# Designing a minibinder for a Phocaeicola HAD hydrolase

The target is a HAD phosphoserine phosphatase-like hydrolase of family IB from Phocaeicola, and the sequence may cover just one domain.

Target sequence: MENEDKYFLIDICGTLYQSNTTFDFIRYFFSEKPWYIRLNGLRKNKLFRFCNAKAFEYLGFDCLRFLLIRHLKGYSKKHLSDMAHIFYNEYLVTVINRPVIDIIEAKRKEGVRLILVSATLDMIAKEVSERLGIPDVFSSHLSYDKQNVCLGRLKIDLLGNKANCLKSSNILEPYYGTITDNYSDLELILKSENSYVVVTDKQHQNKWEYLLKNNRYNHSFVLV

Its site is a largely helical, hydrophobic surface that includes L39, L42, L59, F61, C63, F66 and L67, bordered by the positively charged R38, R70 and R153. The binder is a 64-residue miniprotein that meets it with two helices.

Starting binder: DMREEFREDLLYYVANLISILEEMQAERAEDDDDDDDDDDDEEADRRIARTLAIARAVQRVLKQ

Predicted starting complex, target first:
Amino acid sequence: MENEDKYFLIDICGTLYQSNTTFDFIRYFFSEKPWYIRLNGLRKNKLFRFCNAKAFEYLGFDCLRFLLIRHLKGYSKKHLSDMAHIFYNEYLVTVINRPVIDIIEAKRKEGVRLILVSATLDMIAKEVSERLGIPDVFSSHLSYDKQNVCLGRLKIDLLGNKANCLKSSNILEPYYGTITDNYSDLELILKSENSYVVVTDKQHQNKWEYLLKNNRYNHSFVLV
Amino acid sequence: DMREEFREDLLYYVANLISILEEMQAERAEDDDDDDDDDDDEEADRRIARTLAIARAVQRVLKQ
């Protein structure tokens, strides 16, 4: 059967907000903790950045991200949701990409099906979903015990896995559109009929122009 | 002294990573009765096992 639904796929981090929301959430609440300072020091080391990027490329896991998320162990689901609410209202609102919001609202008026698709954590994605009125969400999900206490690991990890998660939920290509700033979403753009590529400067746009030189569908750039 | 502090940090983080990966393995083994036998599930399990083997090797080197 042909895909009759018009899906418009929306990235969160760097697209809707100028924020890597998982890392910025942890930094927002824990930046002065000794464990954060030491782990963030490791994250800034160029050798460890290179090794972590290669581990992700070859093994499919962002190990440093796993270590950061581990420090959420022991927080209740409600507590993390309350923290995400605070984080949204105190930080994310200050870094909204208004041109992207305008595109989303235009697509809503067209009647296309809006879907958030992001590797960010479930409680952060939920805040975005509620605030933008976009109930269809695919995100990474924390694992919780039977008392709703965070186990410090992911149950679902969308990082590098967006296309598979969409396919598993019967959201089939070609997509009506995609809006993203992230090179890792190239696969989604190439499978989307009408894409918007969010860029911050000419160099960012030039790199995307090279990646998209053989794109069979339509795309345009959004400068933020 | 700062080098020994970094080595101890690395040992701590590698031990945490090993624990995370072992917990993922255990959770997947408990759920291994689903009907989906495709190659993606087997590849994910191999990926976890490979990462765990590498993490354990790194831990051994750091403990020398």

All structures and outcomes here are computed, and none has been tested by experiment. Each mutant is built from the incumbent, the best design so far, and compared with it. Substitutions are always in the binder.

## Contacts along both helices

What happens with R47→P/I54→V?

The result is a large predicted loss. In helix 2, R47 lies against target L59 and F61 and hydrogen bonds to the L59 backbone, while I54 also meets L59. The mutant cannot be placed reliably on the target. Proline may disrupt the helix, and valine has less reach than isoleucine.

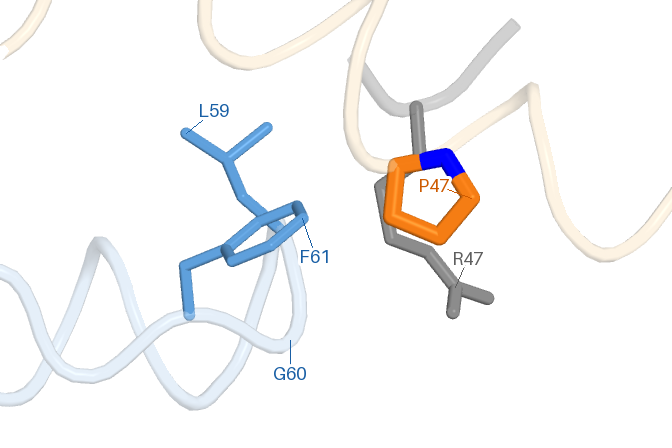
R47→P beside target L59, G60 and F61, with the old side chain gray, the new one orange and target residues blue. These views use one predicted model apiece and draw its polar contacts as dashes; the text follows the consensus of the predictions, so the two can differ.

How does L10→V/L17→Y fare?

It brings a large predicted loss. These helix 1 leucines rest on target L42 and C63, respectively, and the mutant's position is uncertain. Valine may fall short of its partner, or tyrosine may crowd a spot that suits leucine.

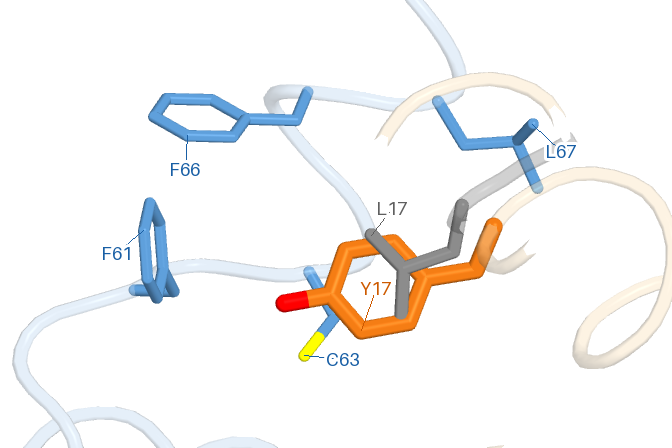
L17→Y with target F61, C63, F66 and L67.

What does E5→A/I20→V do?

The prediction is a loss. In helix 1, E5 forms a salt bridge with target R38, and I20 nestles against target F66 and R70. No dependable arrangement emerges for the mutant. Removing the charge or trimming the hydrophobic side chain could be responsible.

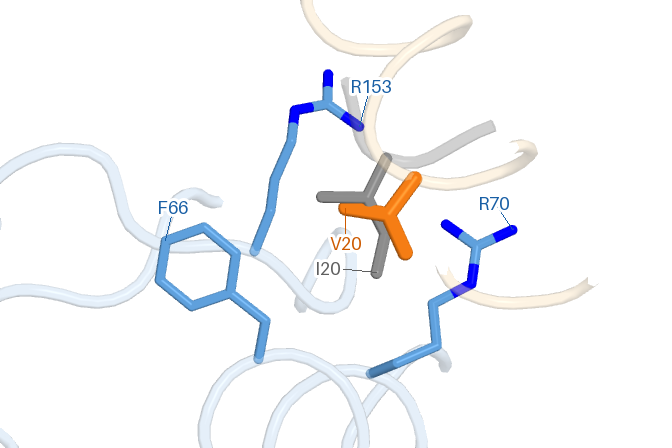
I20→V with target F66, R70 and R153.

And E5→D/E27→V?

Here the predicted loss is large. The glutamates pair with target R38 and R153, at opposite ends of helix 1. Aspartate keeps the charge on a shorter arm, while valine cannot form a salt bridge at all. Either could matter, but the model leaves the new contacts unresolved.

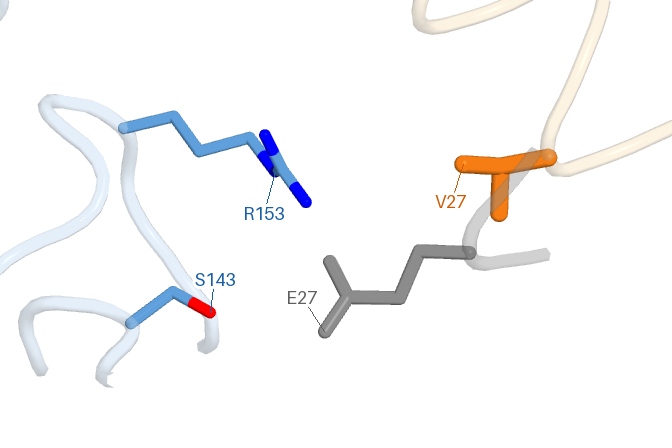
E27→V with target S143 and R153.

What comes of R47→Y/I48→V?

A large predicted loss follows. Both original residues touch target F61, and the mutant finds no clear placement. Tyrosine probably cannot copy the way arginine's flexible chain lies along this surface, and valine offers less to cover the ring.

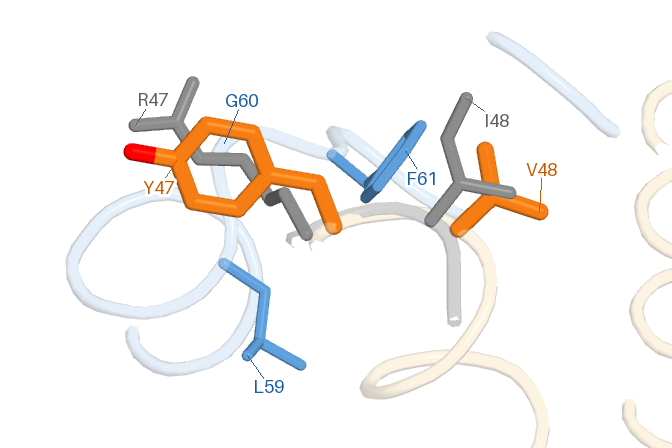
R47→Y/I48→V with target L59, G60 and F61.

Where does L10→M/N16→H stand?

It registers a predicted loss. L10 sits against target L42, while N16, further along helix 1, only grazes target L67. Methionine stays hydrophobic but lacks leucine's branched shape, and histidine adds a ring. With the complex poorly defined, neither can be singled out.

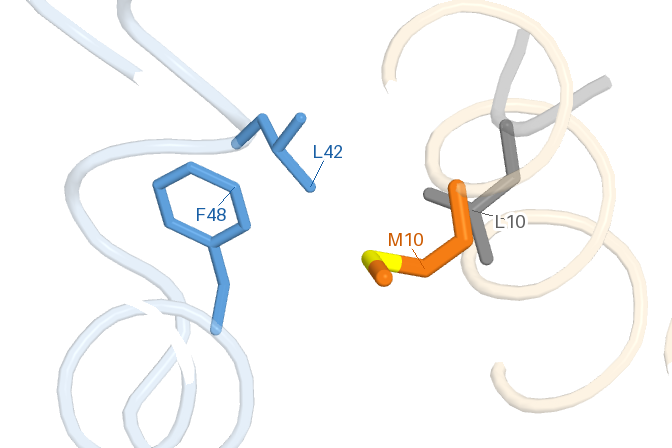
L10→M with target L42 and F48.

What is the effect of D9→E/R47→E?

This mutant shows a large predicted loss and no trustworthy docking. In the incumbent, D9 forms a salt bridge with target R38, and glutamate lengthens that side chain. At 47, glutamate reverses the charge and cannot donate arginine's hydrogen bond to the target L59 backbone, a possible cost. The starting design remains the incumbent.

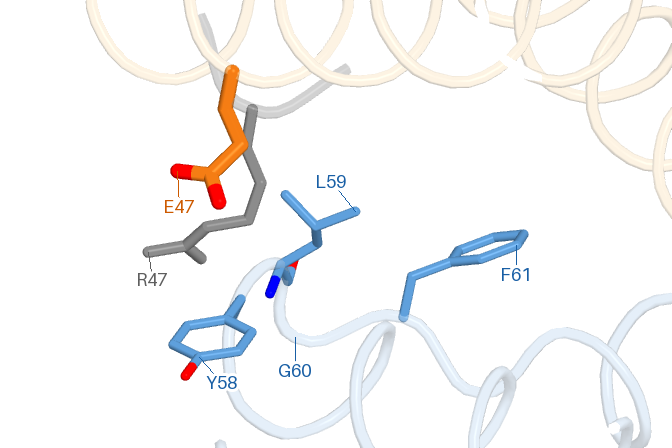
R47→E with target Y58, L59, G60 and F61.

## The early turns of helix 1

What happens with F6→L/Y12→W?

The result is a predicted gain, and this mutant becomes the incumbent. Neither original residue holds a steady contact. Now L6 brushes target L42, and W12 spreads across target W35, R38, L39 and H71. The broad indole ring suits both hydrophobic neighbors and the flat end of an arginine, so it is the likelier contributor, though it is not tested alone.

Nearby, binder D9 reaches target L42. Binder Y13 adds target F48 and C63 but gives up its hydrogen bond to the L39 backbone.

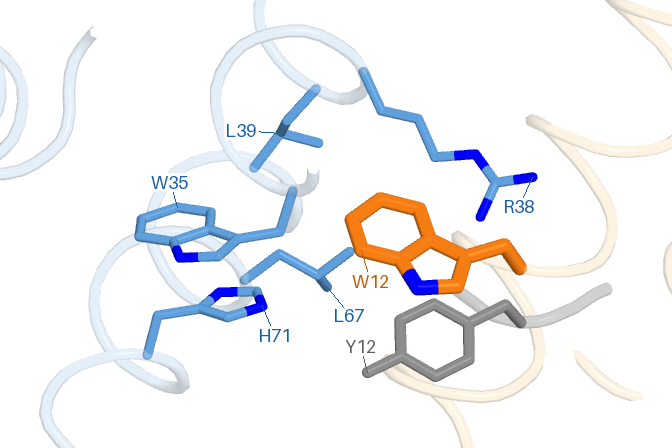
Y12→W with target W35, R38, L39, L67 and H71.

How does D9→E/Y13→H compare?

It comes out as a predicted loss. E9 only skims target R38, without aspartate's salt bridge. Y13 touches target L39, L42, F48, C63 and L67 and hydrogen bonds to the L64 backbone, whereas H13 keeps only L39 and L42.

Binder L17 picks up target F66, but L10 leaves target L42 and F48, and W12 leaves target L39. This loosening of the neighbors may matter more than the contacts lost at 13.

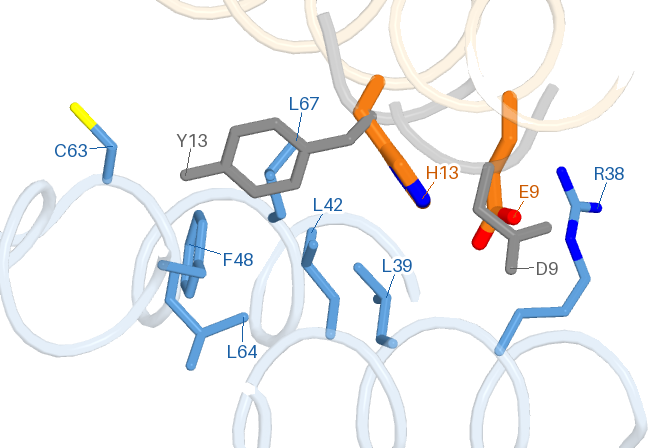
D9→E/Y13→H with target R38, L39, L42, F48, C63, L64 and L67.

## The middle of the interface and its charged rim

What does I20→T/R47→E do?

A large loss is predicted, with no settled position for the binder. I20 fits among target F66, L67 and R70, where threonine would put a hydroxyl into largely nonpolar surroundings. Glutamate again replaces the arginine lying along target L59 and F61, so both helices may suffer.

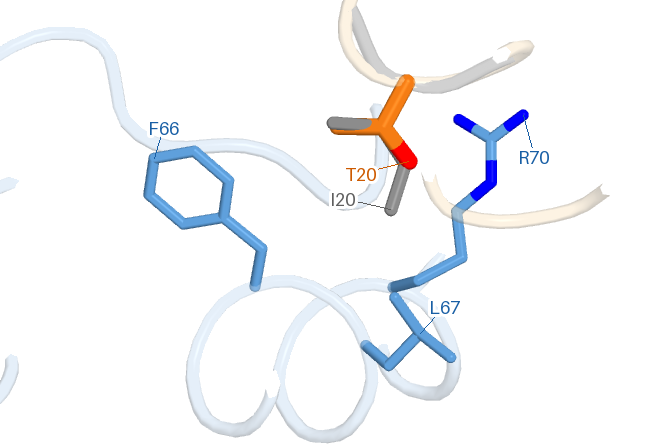
I20→T, laid onto the incumbent's pose, with target F66, L67 and R70.

What about E23→R/R50→K?

The outcome is a large predicted loss. E23 in helix 1 bridges target R70 and R153, while R50 in helix 2 makes only a glancing contact with target L59. The new contacts are uncertain, but a positive charge between two arginines is a likelier culprit than the conservative swap to lysine.

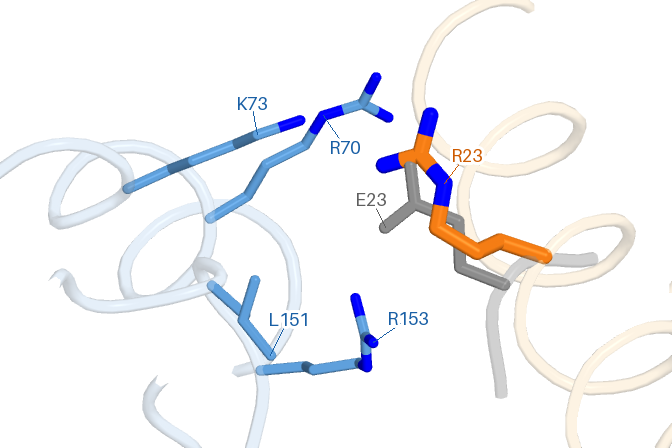
E23→R with target R70, K73, L151 and R153.

How does L10→I/Y13→R turn out?

It gives a large predicted loss, and the mutant has no reliable fit. Both original residues contact target L42 and F48. Isoleucine moves the branch closer to the backbone, and arginine brings a charge into a hydrophobic patch near target R38. Either could unsettle it.

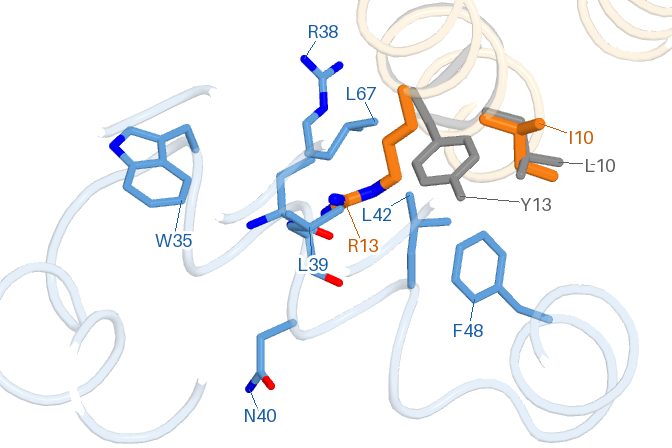
L10→I/Y13→R, laid onto the incumbent's pose, with target R38, L39, L42, F48 and L67.

What comes of Y13→L/A29→D?

The predicted loss is large. L13 keeps target L42, F48 and L67 but drops L39, C63 and the backbone hydrogen bond. Binder L10 again parts from target L42 and F48, and I20 from target L67, suggesting a shift in how the helix sits. Position 29 has no steady target contact in either form, though aspartate could destabilize the helix. The contacts do not fully explain the size of the loss.

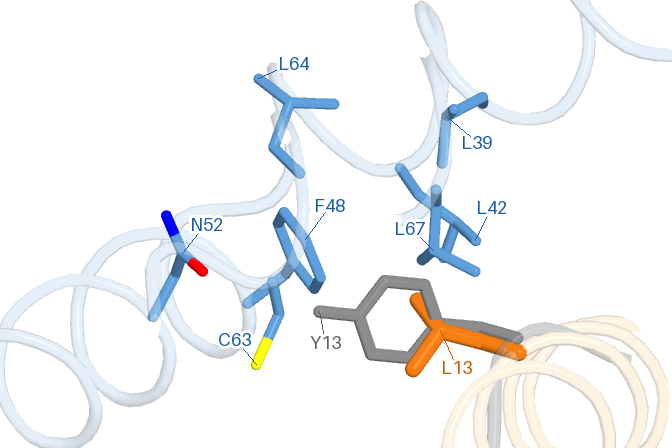
Y13→L with target L39, L42, F48, C63, L64 and L67.

## Around target F66, R70 and R38

What is the effect of N16→E/L21→F?

This pair yields a predicted gain and is carried forward. E16 keeps asparagine's contact with target L67 and adds a salt bridge to R70. Where L21 scarcely reaches target F66, F21 settles against F61, C63 and F66. An acid beside an arginine and a ring among aromatics both plausibly help.

Binder W12 also trades target H71 for L67, while L10 loses target F48 and T51 loses target F61.

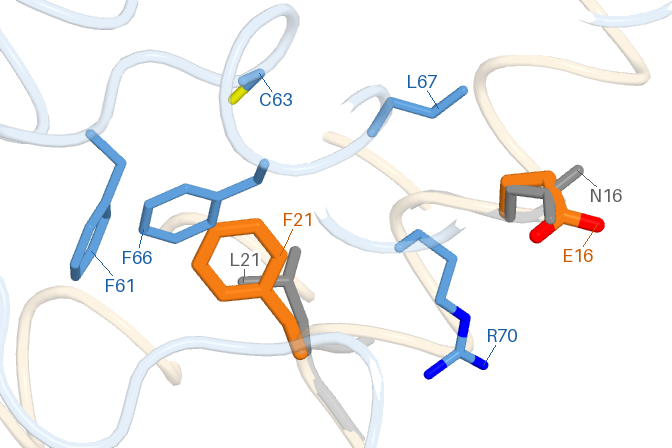
N16→E/L21→F with target F61, C63, F66, L67 and R70.

Where does L6→I/I20→T stand?

It amounts to a predicted loss. I6 lacks leucine's light touch on target L42 and N45. T20 hydrogen bonds to target R70 but surrenders isoleucine's packing against F66, L67 and R70, probably a poor exchange. Binder W12 swaps target L67 for W35, and hydrogen bonds from binder E8 and Y13 disappear.

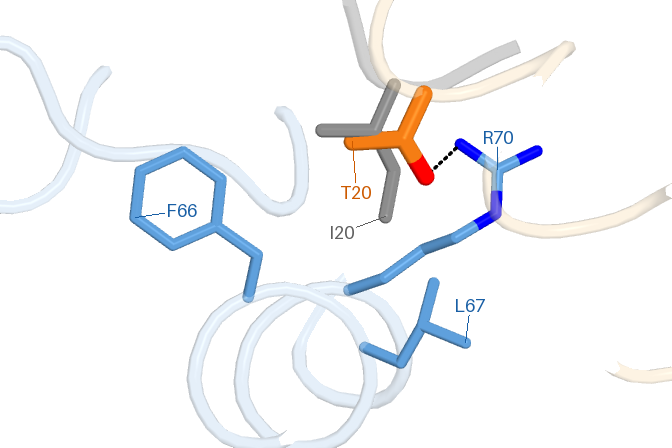
I20→T with target F66, L67 and R70.

What happens with D9→S/Y13→A?

The model predicts a gain, making this the new incumbent. S9 replaces the salt bridge to target R38 with a hydrogen bond and no longer meets L42. A13 only brushes target L42 and L67, giving up tyrosine's broad packing and backbone hydrogen bond. Binder W12 moves from target L67 back to H71.

The contacts do not explain the gain. Small side chains may let the helix seat more comfortably where histidine, arginine or leucine at 13 would not, and alanine favors helices. Serine's share is unknown, and the earlier mutants at 13 lack E16 and F21.

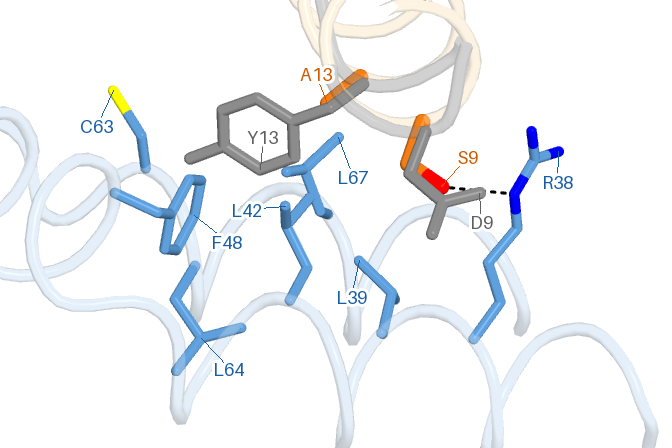
D9→S/Y13→A with target R38, L39, L42, F48, C63, L64 and L67.

How does S19→E/T51→L fare?

A predicted loss results. E19 turns serine's hydrogen bond with target R70 into a salt bridge, and L51 adds target F61 to threonine's contact with L59. However, binder E16 loses its own bridge to R70, M24 leaves target F66, and I54 leaves target L59. The glutamates may compete for one arginine, and leucine may displace its neighbors.

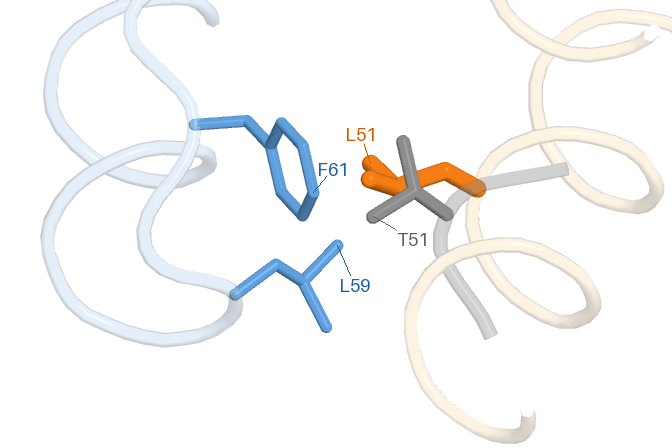
S19→E/T51→L with target L59 and F61.

## What the target wants

The best design carries F6→L/D9→S/Y12→W/Y13→A/N16→E/L21→F. It represents a large predicted gain over the start, with a confidently modelled interface.

Final binder: DMREELRESLLWAVAELISIFEEMQAERAEDDDDDDDDDDDEEADRRIARTLAIARAVQRVLKQ

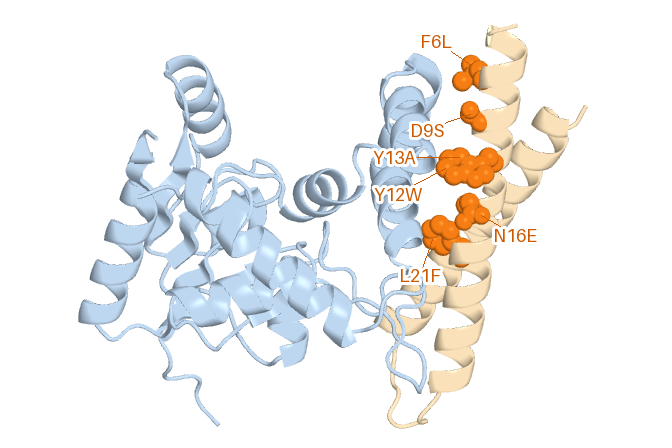
The final complex, with the target pale blue, the binder pale orange and side chains that differ from the start as orange spheres.

Because substitutions come in pairs, preferences at single positions are inferences. The predictions favor a hydrophobic stripe on helix 1: L10 on target L42, W12 against R38, L39 and H71, L17 on C63 and L67, and I20, F21 and M24 around F66. Small residues at 9 and 13 suit this arrangement.

At the rim, the predictions favor acids, with binder E16 facing target R70, E23 between R70 and R153, and E27 reaching R153 and K155. Binder S19 supplies a neutral hydrogen bond to R70. On helix 2, R47 and I48 cover target F61, while R50, T51 and I54 surround target L59.

The predictions argue against replacing binder L10, I20 or R47, since every mutant that does so shows a loss. They also discourage a positive charge at 23, valine at 27, glutamate at 9, and a further acid crowding target R70 from 19. An added contact appears most useful when the neighboring side chains can keep their hold.